Sequential mutation of a helical minibinder against a Nudix hydrolase surface

The surface considered here poses a mixed chemical problem. Its strands present exposed aromatic rings beside a crowd of arginine and lysine side chains, while the neighbouring loops are small and polar and carry two acidic residues. A binder must therefore cover greasy rings, answer positive charge and satisfy polar groups, all across one continuous face. The target was a NUDIX hydrolase from Hyphomicrobiales, a member of a family that typically cleaves nucleoside diphosphates linked to another group. Structures and outcomes alike were computed, not measured: the effect of each sequence change was inferred from how favourably a structure prediction model rated the interface. Whether any of these designs binds in reality is unknown.

Target sequence: MAKLKARDQKALTSGTPLRQVAALPFRRRKGGGIEVLVLTSRQTRRFIIPKGWAEGPKTWKWAEREALEEAGILGKIKRKPIGQYRYWKRFKSHFGMVEVDVYPLKVENELDSWPEETQRLRKWLSPEEAALLIDEPQLVSLIRKFAR

The starting design was a helical minibinder of 93 residues.

Starting binder sequence: MSEEEIIKVKELIKKILKESIKDFARSILKHNPPKDVLDARIQLKQAANSHIEFLLEEYGVTEEDIPPEELQEIVKEAVEEALEIVKEYMKNQ

In the starting model, helix 1 of the binder placed F24 against target W88 and F95. Helix 2 supplied most of the remaining contacts: Q43 hydrogen-bonded to target W88, A47 sat against F95, S50 and H51 met R90, and E53 formed a salt bridge with R46. Further along, binder L56, L71 and P68 lay near target Q43, and E69 paired with R45. Each step below was made on the best design so far, the incumbent, and was judged against it.

The first step introduced the mutation F54M in helix 2. Predicted affinity was essentially unchanged, and the starting design remained the incumbent. F54 had rested on target R90, F91 and K92, and M54 covered the same three residues. Both side chains are large and nonpolar, which may be why the exchange was neutral. A new contact between binder L71 and target T44 brought no visible benefit.

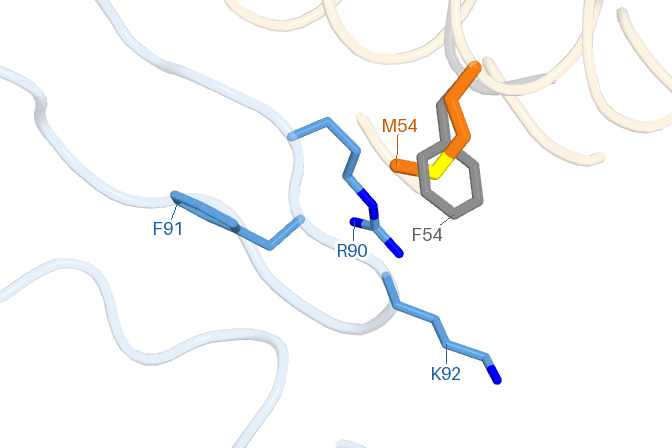
Close-up of F54M with target residues R90, F91 and K92, the old side chain in gray, the new one in orange and the target's residues in blue. Each close-up shows one of several predicted models, with close polar atoms joined by dashes; the discussion ignores those that don't recur across predictions.

The next step combined N32H, in the loop after helix 1, with L56A, in helix 2. Together they were predicted to stabilize the complex, and the double mutant became the incumbent. Binder position 32 lay against target W88 both before and after, whereas the smaller A56 lost most of the contact that L56 had made with target Q43. Nearby, binder E53 gained a hydrogen bond to T44, while L71 and E63 came away from Q43. A histidine ring is a reasonable partner for tryptophan, so N32H may have helped, but the two mutations were not separated.

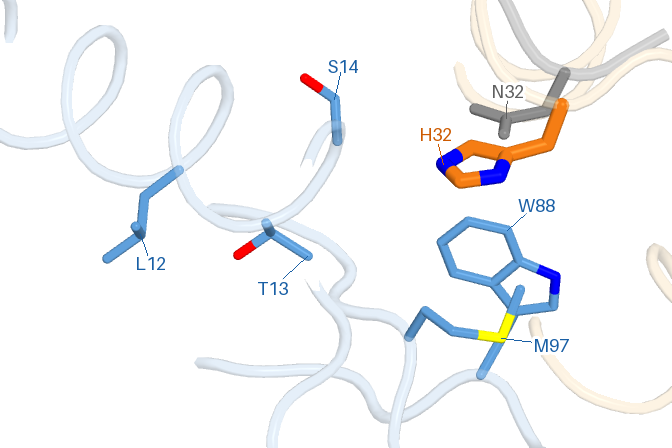
Close-up of N32H with target residues L12, T13, S14, W88 and M97.

S27E then placed a negative charge in helix 1. The predicted affinity did not move appreciably, and the incumbent was retained. Neither S27 nor E27 held a lasting contact with the target in these models. A side chain that touches nothing would be expected to matter little, which is consistent with the result.

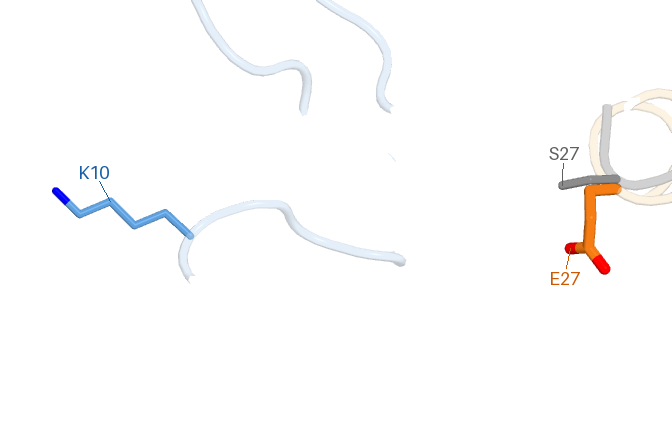
Close-up of S27E with target residue K10.

The following step paired H51N with F54V, both in helix 2. Predicted affinity fell sharply, and the pair was discarded. N51 still touched target R90 and F95, as H51 had. V54 kept R90 but lost the contact with K92 that F54 had made in the incumbent. Binder S20 and I21 even gained contacts, with R90 and F95 respectively. The smaller valine presumably covered less surface, but that modest loss hardly accounts for so large a fall, and the share of each mutation is unknown.

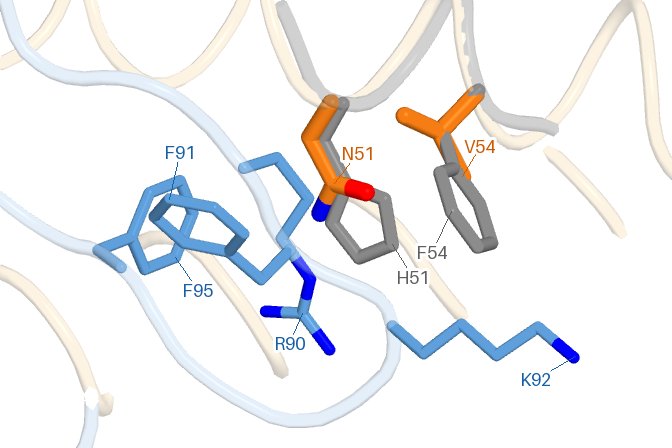
Close-up of H51N and F54V with target residues R90, F91, K92 and F95.

I28S in helix 1 was next combined with A47T in helix 2. The pair was predicted to destabilize the complex severely, so the incumbent stood. Beforehand, binder I28 had lain against target W88 and A47 against F95. Afterwards the model no longer placed the binder reliably, leaving no new contacts to interpret. Both mutations put a hydroxyl group where a nonpolar side chain had faced an aromatic ring, a plausible source of the loss, though the step does not say which mattered more.

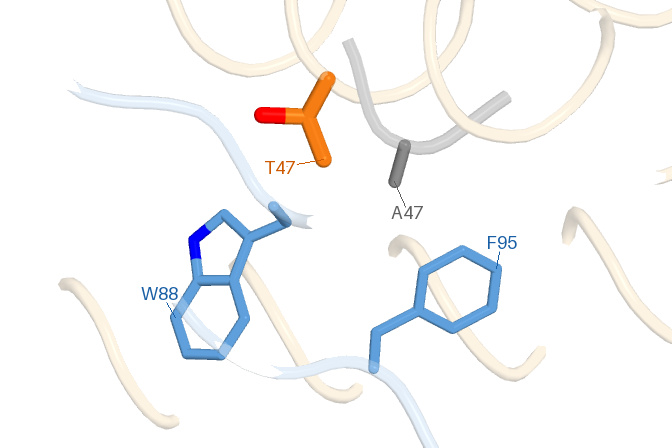
Close-up of A47T with target residues W88 and F95.

Q72R, in helix 3, was made alone. It was predicted to stabilize the complex and was carried forward into a new incumbent. Q72 had made only marginal contact with target T44; R72 lay against that residue and its side chain hydrogen-bonded to the T44 backbone. The longer side chain probably allowed this. Other contacts shifted too: binder Q46 gained hydrogen bonds to E136 and to the backbones of R86 and W88, while N49 lost one to D135 and the backbone of V61 lost one to Q43.

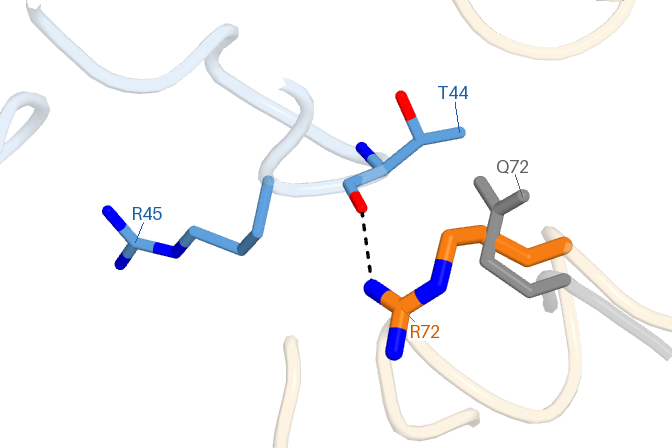
Close-up of Q72R with target residues T44 and R45.

Two acidic positions were changed together in the next step, E53D in helix 2 and E63Q in the loop before helix 3. Predicted affinity fell, and neither mutation was kept. E53 had hydrogen-bonded to target S41 and T44, including the T44 backbone. The shorter D53 retained a bond to T44 and formed a salt bridge with R46, but lost S41. At position 63, the salt bridge to target R45 disappeared and Q63 scarcely met that residue. Removing a negative charge beside an arginine is a likely cost, although the contribution of E53D cannot be told apart from it.

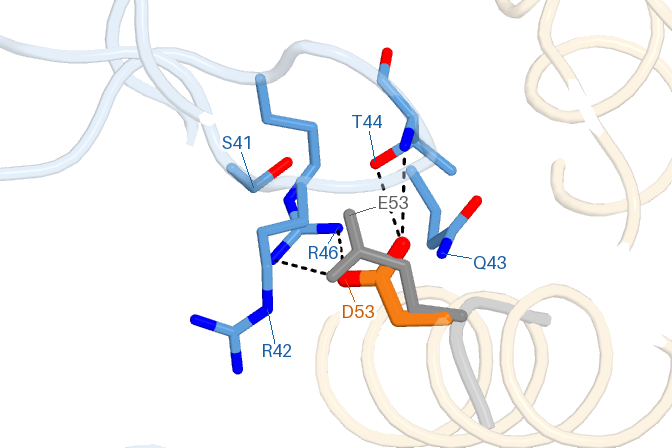
Close-up of E53D with target residues S41, R42, Q43, T44 and R46.

I42V and A56P, both in helix 2, came next. The combination was predicted to stabilize the complex and became the incumbent. The altered positions themselves changed little in contact: V42 met target P137 as I42 had, and P56 met Q43 as A56 had. The differences appeared elsewhere. Binder F24 now touched target T13, and S27 both touched T13 and hydrogen-bonded to it, while H51 lost F95 and F54 lost K92. The contacts do not show how these two mutations produced the gain, or which was responsible.

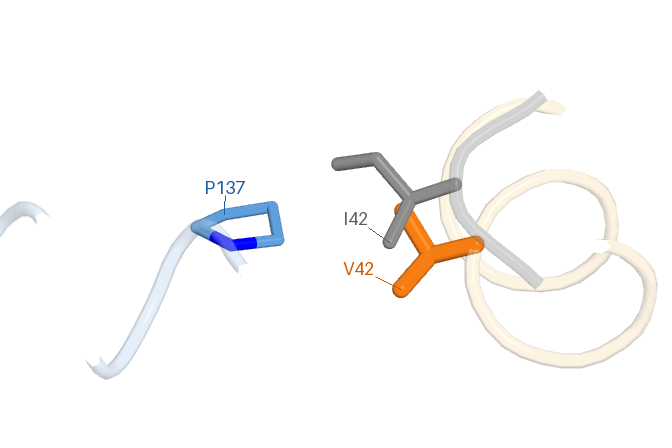
Close-up of I42V with target residue P137.

Position 28 in helix 1 was then revisited with the single mutation I28T. It was predicted to destabilize the complex strongly, and the incumbent remained in place. I28 had rested on target W88. In the variant the binder adopted a different pose, in which T28 hydrogen-bonded to Q138 instead. Threonine is smaller and more polar than isoleucine, so it was probably a poorer match for the tryptophan ring. Because this mutation was made alone, the predicted loss can be assigned to it.

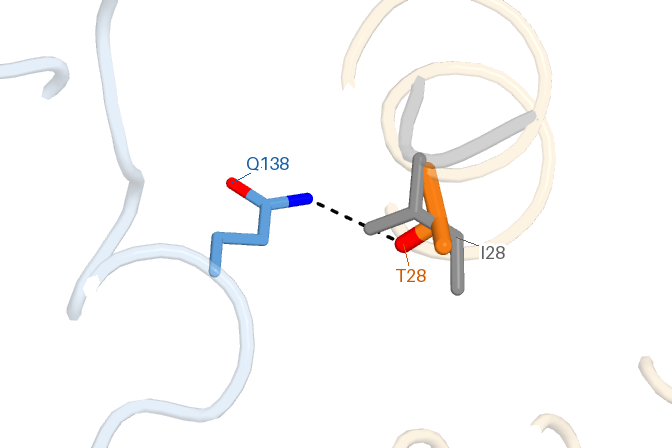
Close-up of I28T with target residue Q138, the old binder laid onto the new pose.

R72Y returned to helix 3. Predicted affinity dropped by a large margin, and R72 was retained. The arginine's hydrogen bond to the T44 backbone vanished, and Y72 found no stable partner on the target. Binder K45 and E69 gained contacts with D135 and R45, but F24 and S27 lost theirs with T13. The bulky aromatic ring evidently did not replace the polar reach of arginine. Since Q72 had earlier managed with very little contact, the missing hydrogen bond alone may not explain the size of the fall.

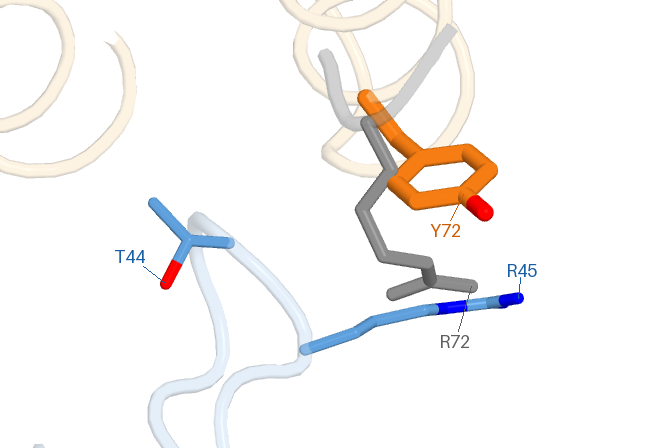
Close-up of R72Y with target residues T44 and R45.

The next step joined F24W in helix 1 to V42I in helix 2. The pair was predicted to be far less stable than the incumbent, which was kept. F24 had touched target T13, W88 and F95, and V42 had touched P137; in the variant the model settled on no dependable placement. Isoleucine had already occupied position 42 in earlier incumbents, so the larger W24 is the likelier difficulty, perhaps through its size. That remains an inference, because F24W was not made alone.

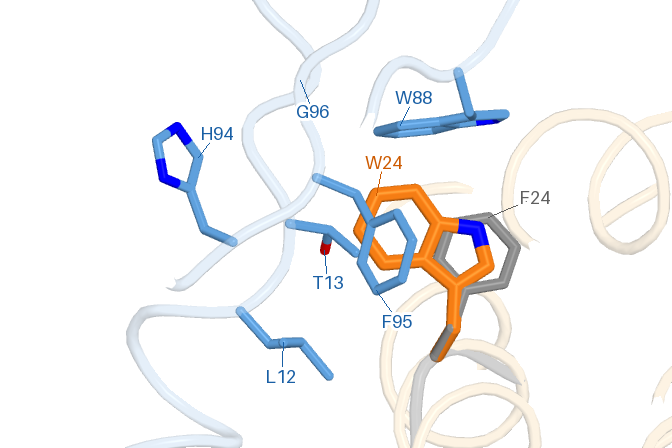
Close-up of F24W with target residues L12, T13, W88, H94, F95 and G96, the variant laid onto the earlier design's pose.

F24M was then combined with H51N. Predicted affinity again fell greatly, and the incumbent was unchanged. M24 kept target W88 and F95 but lost T13, while N51 met both R90 and F95. The binder shifted, so that its H31 and H32 reached G15 and its S27 gave up L12 and T13. Methionine is nonpolar but lacks an aromatic ring, which may have weakened the match to W88 and F95. The effect of H51N was not isolated.

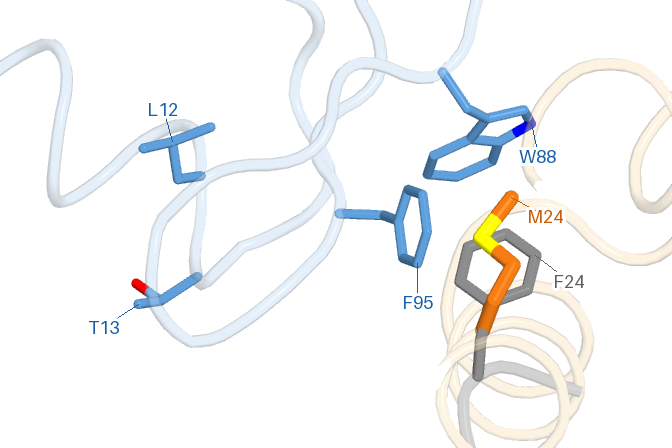
Close-up of F24M with target residues L12, T13, W88 and F95.

I28L and P56L were introduced together, in helices 1 and 2. The double mutant was predicted to destabilize the complex, by a plain margin, and was not adopted. L28 still lay against target W88, but L56 had only slight contact with Q43 and T44. The pose shifted: binder E53 gained a salt bridge with R46, while F24 and S27 lost T13. Leucine and isoleucine are alike in size and polarity, so those properties do not explain a loss at position 28, and the contacts do not settle which mutation was responsible.

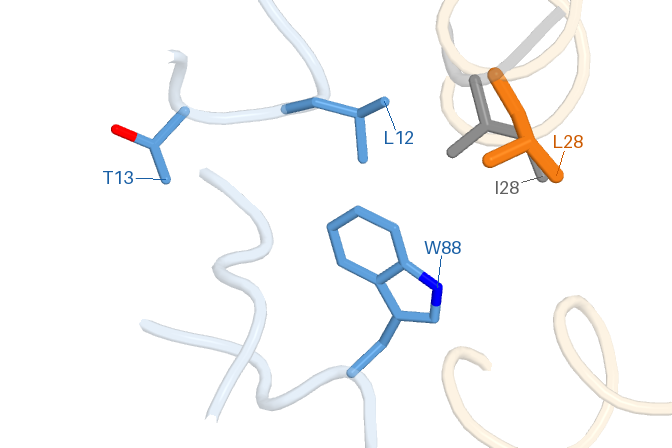
Close-up of I28L with target residues L12, T13 and W88.

Q43M, in helix 2, was paired with R72Q, in helix 3. The predicted affinity was about the same, and the incumbent was left as it was. M43 still covered target W88 but lost the hydrogen bond that Q43 had made to it. Q72 kept a hydrogen bond to the T44 backbone, though with less surface contact than R72. Glutamine is also polar, which may explain why it served here where tyrosine had not.

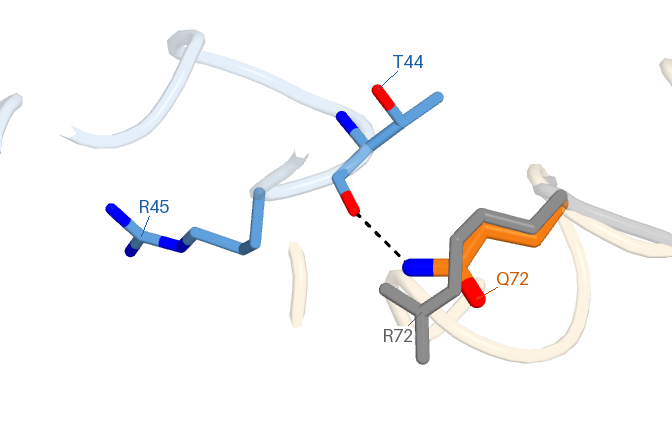
Close-up of R72Q with target residues T44 and R45.

F24S in helix 1 and P68I in helix 3 formed another pair. They were predicted to destabilize the complex badly, and the incumbent survived. F24 had covered target T13, W88 and F95, and P68 had touched T44 and R45; neither set of contacts could be traced in the variant, whose placement was unreliable. A small polar serine cannot cover two aromatic rings as phenylalanine does, a likely part of the loss, but the effect of P68I is unresolved.

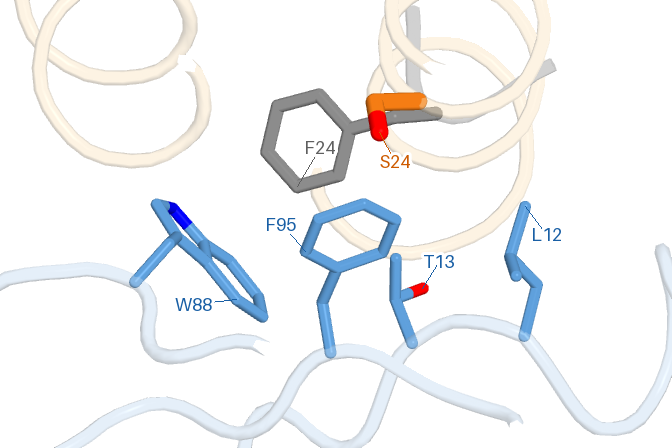
Close-up of F24S with target residues L12, T13, W88 and F95, the variant laid onto the earlier design's pose.

The best design overall was therefore the incumbent that carried N32H, I42V, L56P and Q72R relative to the start. Its predicted affinity was far higher than that of the starting design.

Final binder sequence: MSEEEIIKVKELIKKILKESIKDFARSILKHHPPKDVLDARVQLKQAANSHIEFLPEEYGVTEEDIPPEELREIVKEAVEEALEIVKEYMKNQ

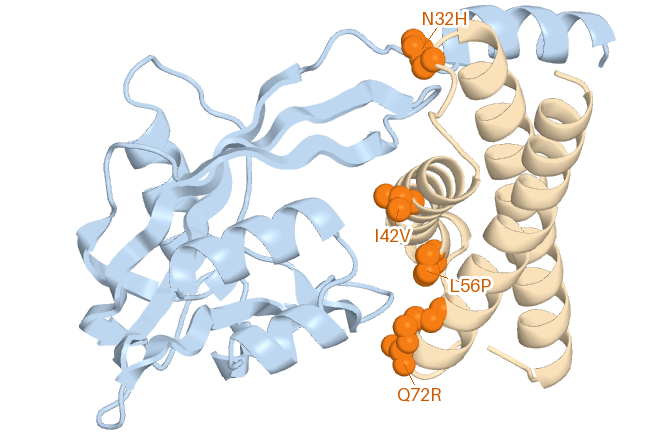
The whole final complex, with the target in pale blue, the binder in pale orange and the side chains that differ from the start shown as orange spheres.

Taken together, the predictions favored a nonpolar ridge on helix 1 set against target W88 and F95. Position 28 called for isoleucine: threonine alone was costly, serine failed in a pair, and leucine accompanied a smaller loss. Position 24 appeared to need phenylalanine, since tryptophan, methionine and serine all coincided with large losses, though always beside a second mutation. At position 54, a large nonpolar side chain was sufficient, as methionine matched phenylalanine.

Around the target's arginines and polar loop, the predictions favored acidic residues at 53 and 63, with glutamate the safer choice, and a polar side chain at 72 that could reach the T44 backbone. Arginine improved on glutamine there when tested alone, yet glutamine later sufficed alongside Q43M. Histidine at 32, valine at 42 and proline at 56 belonged to the best design, but their separate merits were not established. Histidine at 51 was best left alone, as both pairs containing H51N fared badly. What the predictions advised against most clearly was a small polar residue facing W88, and a bulky aromatic one at position 72.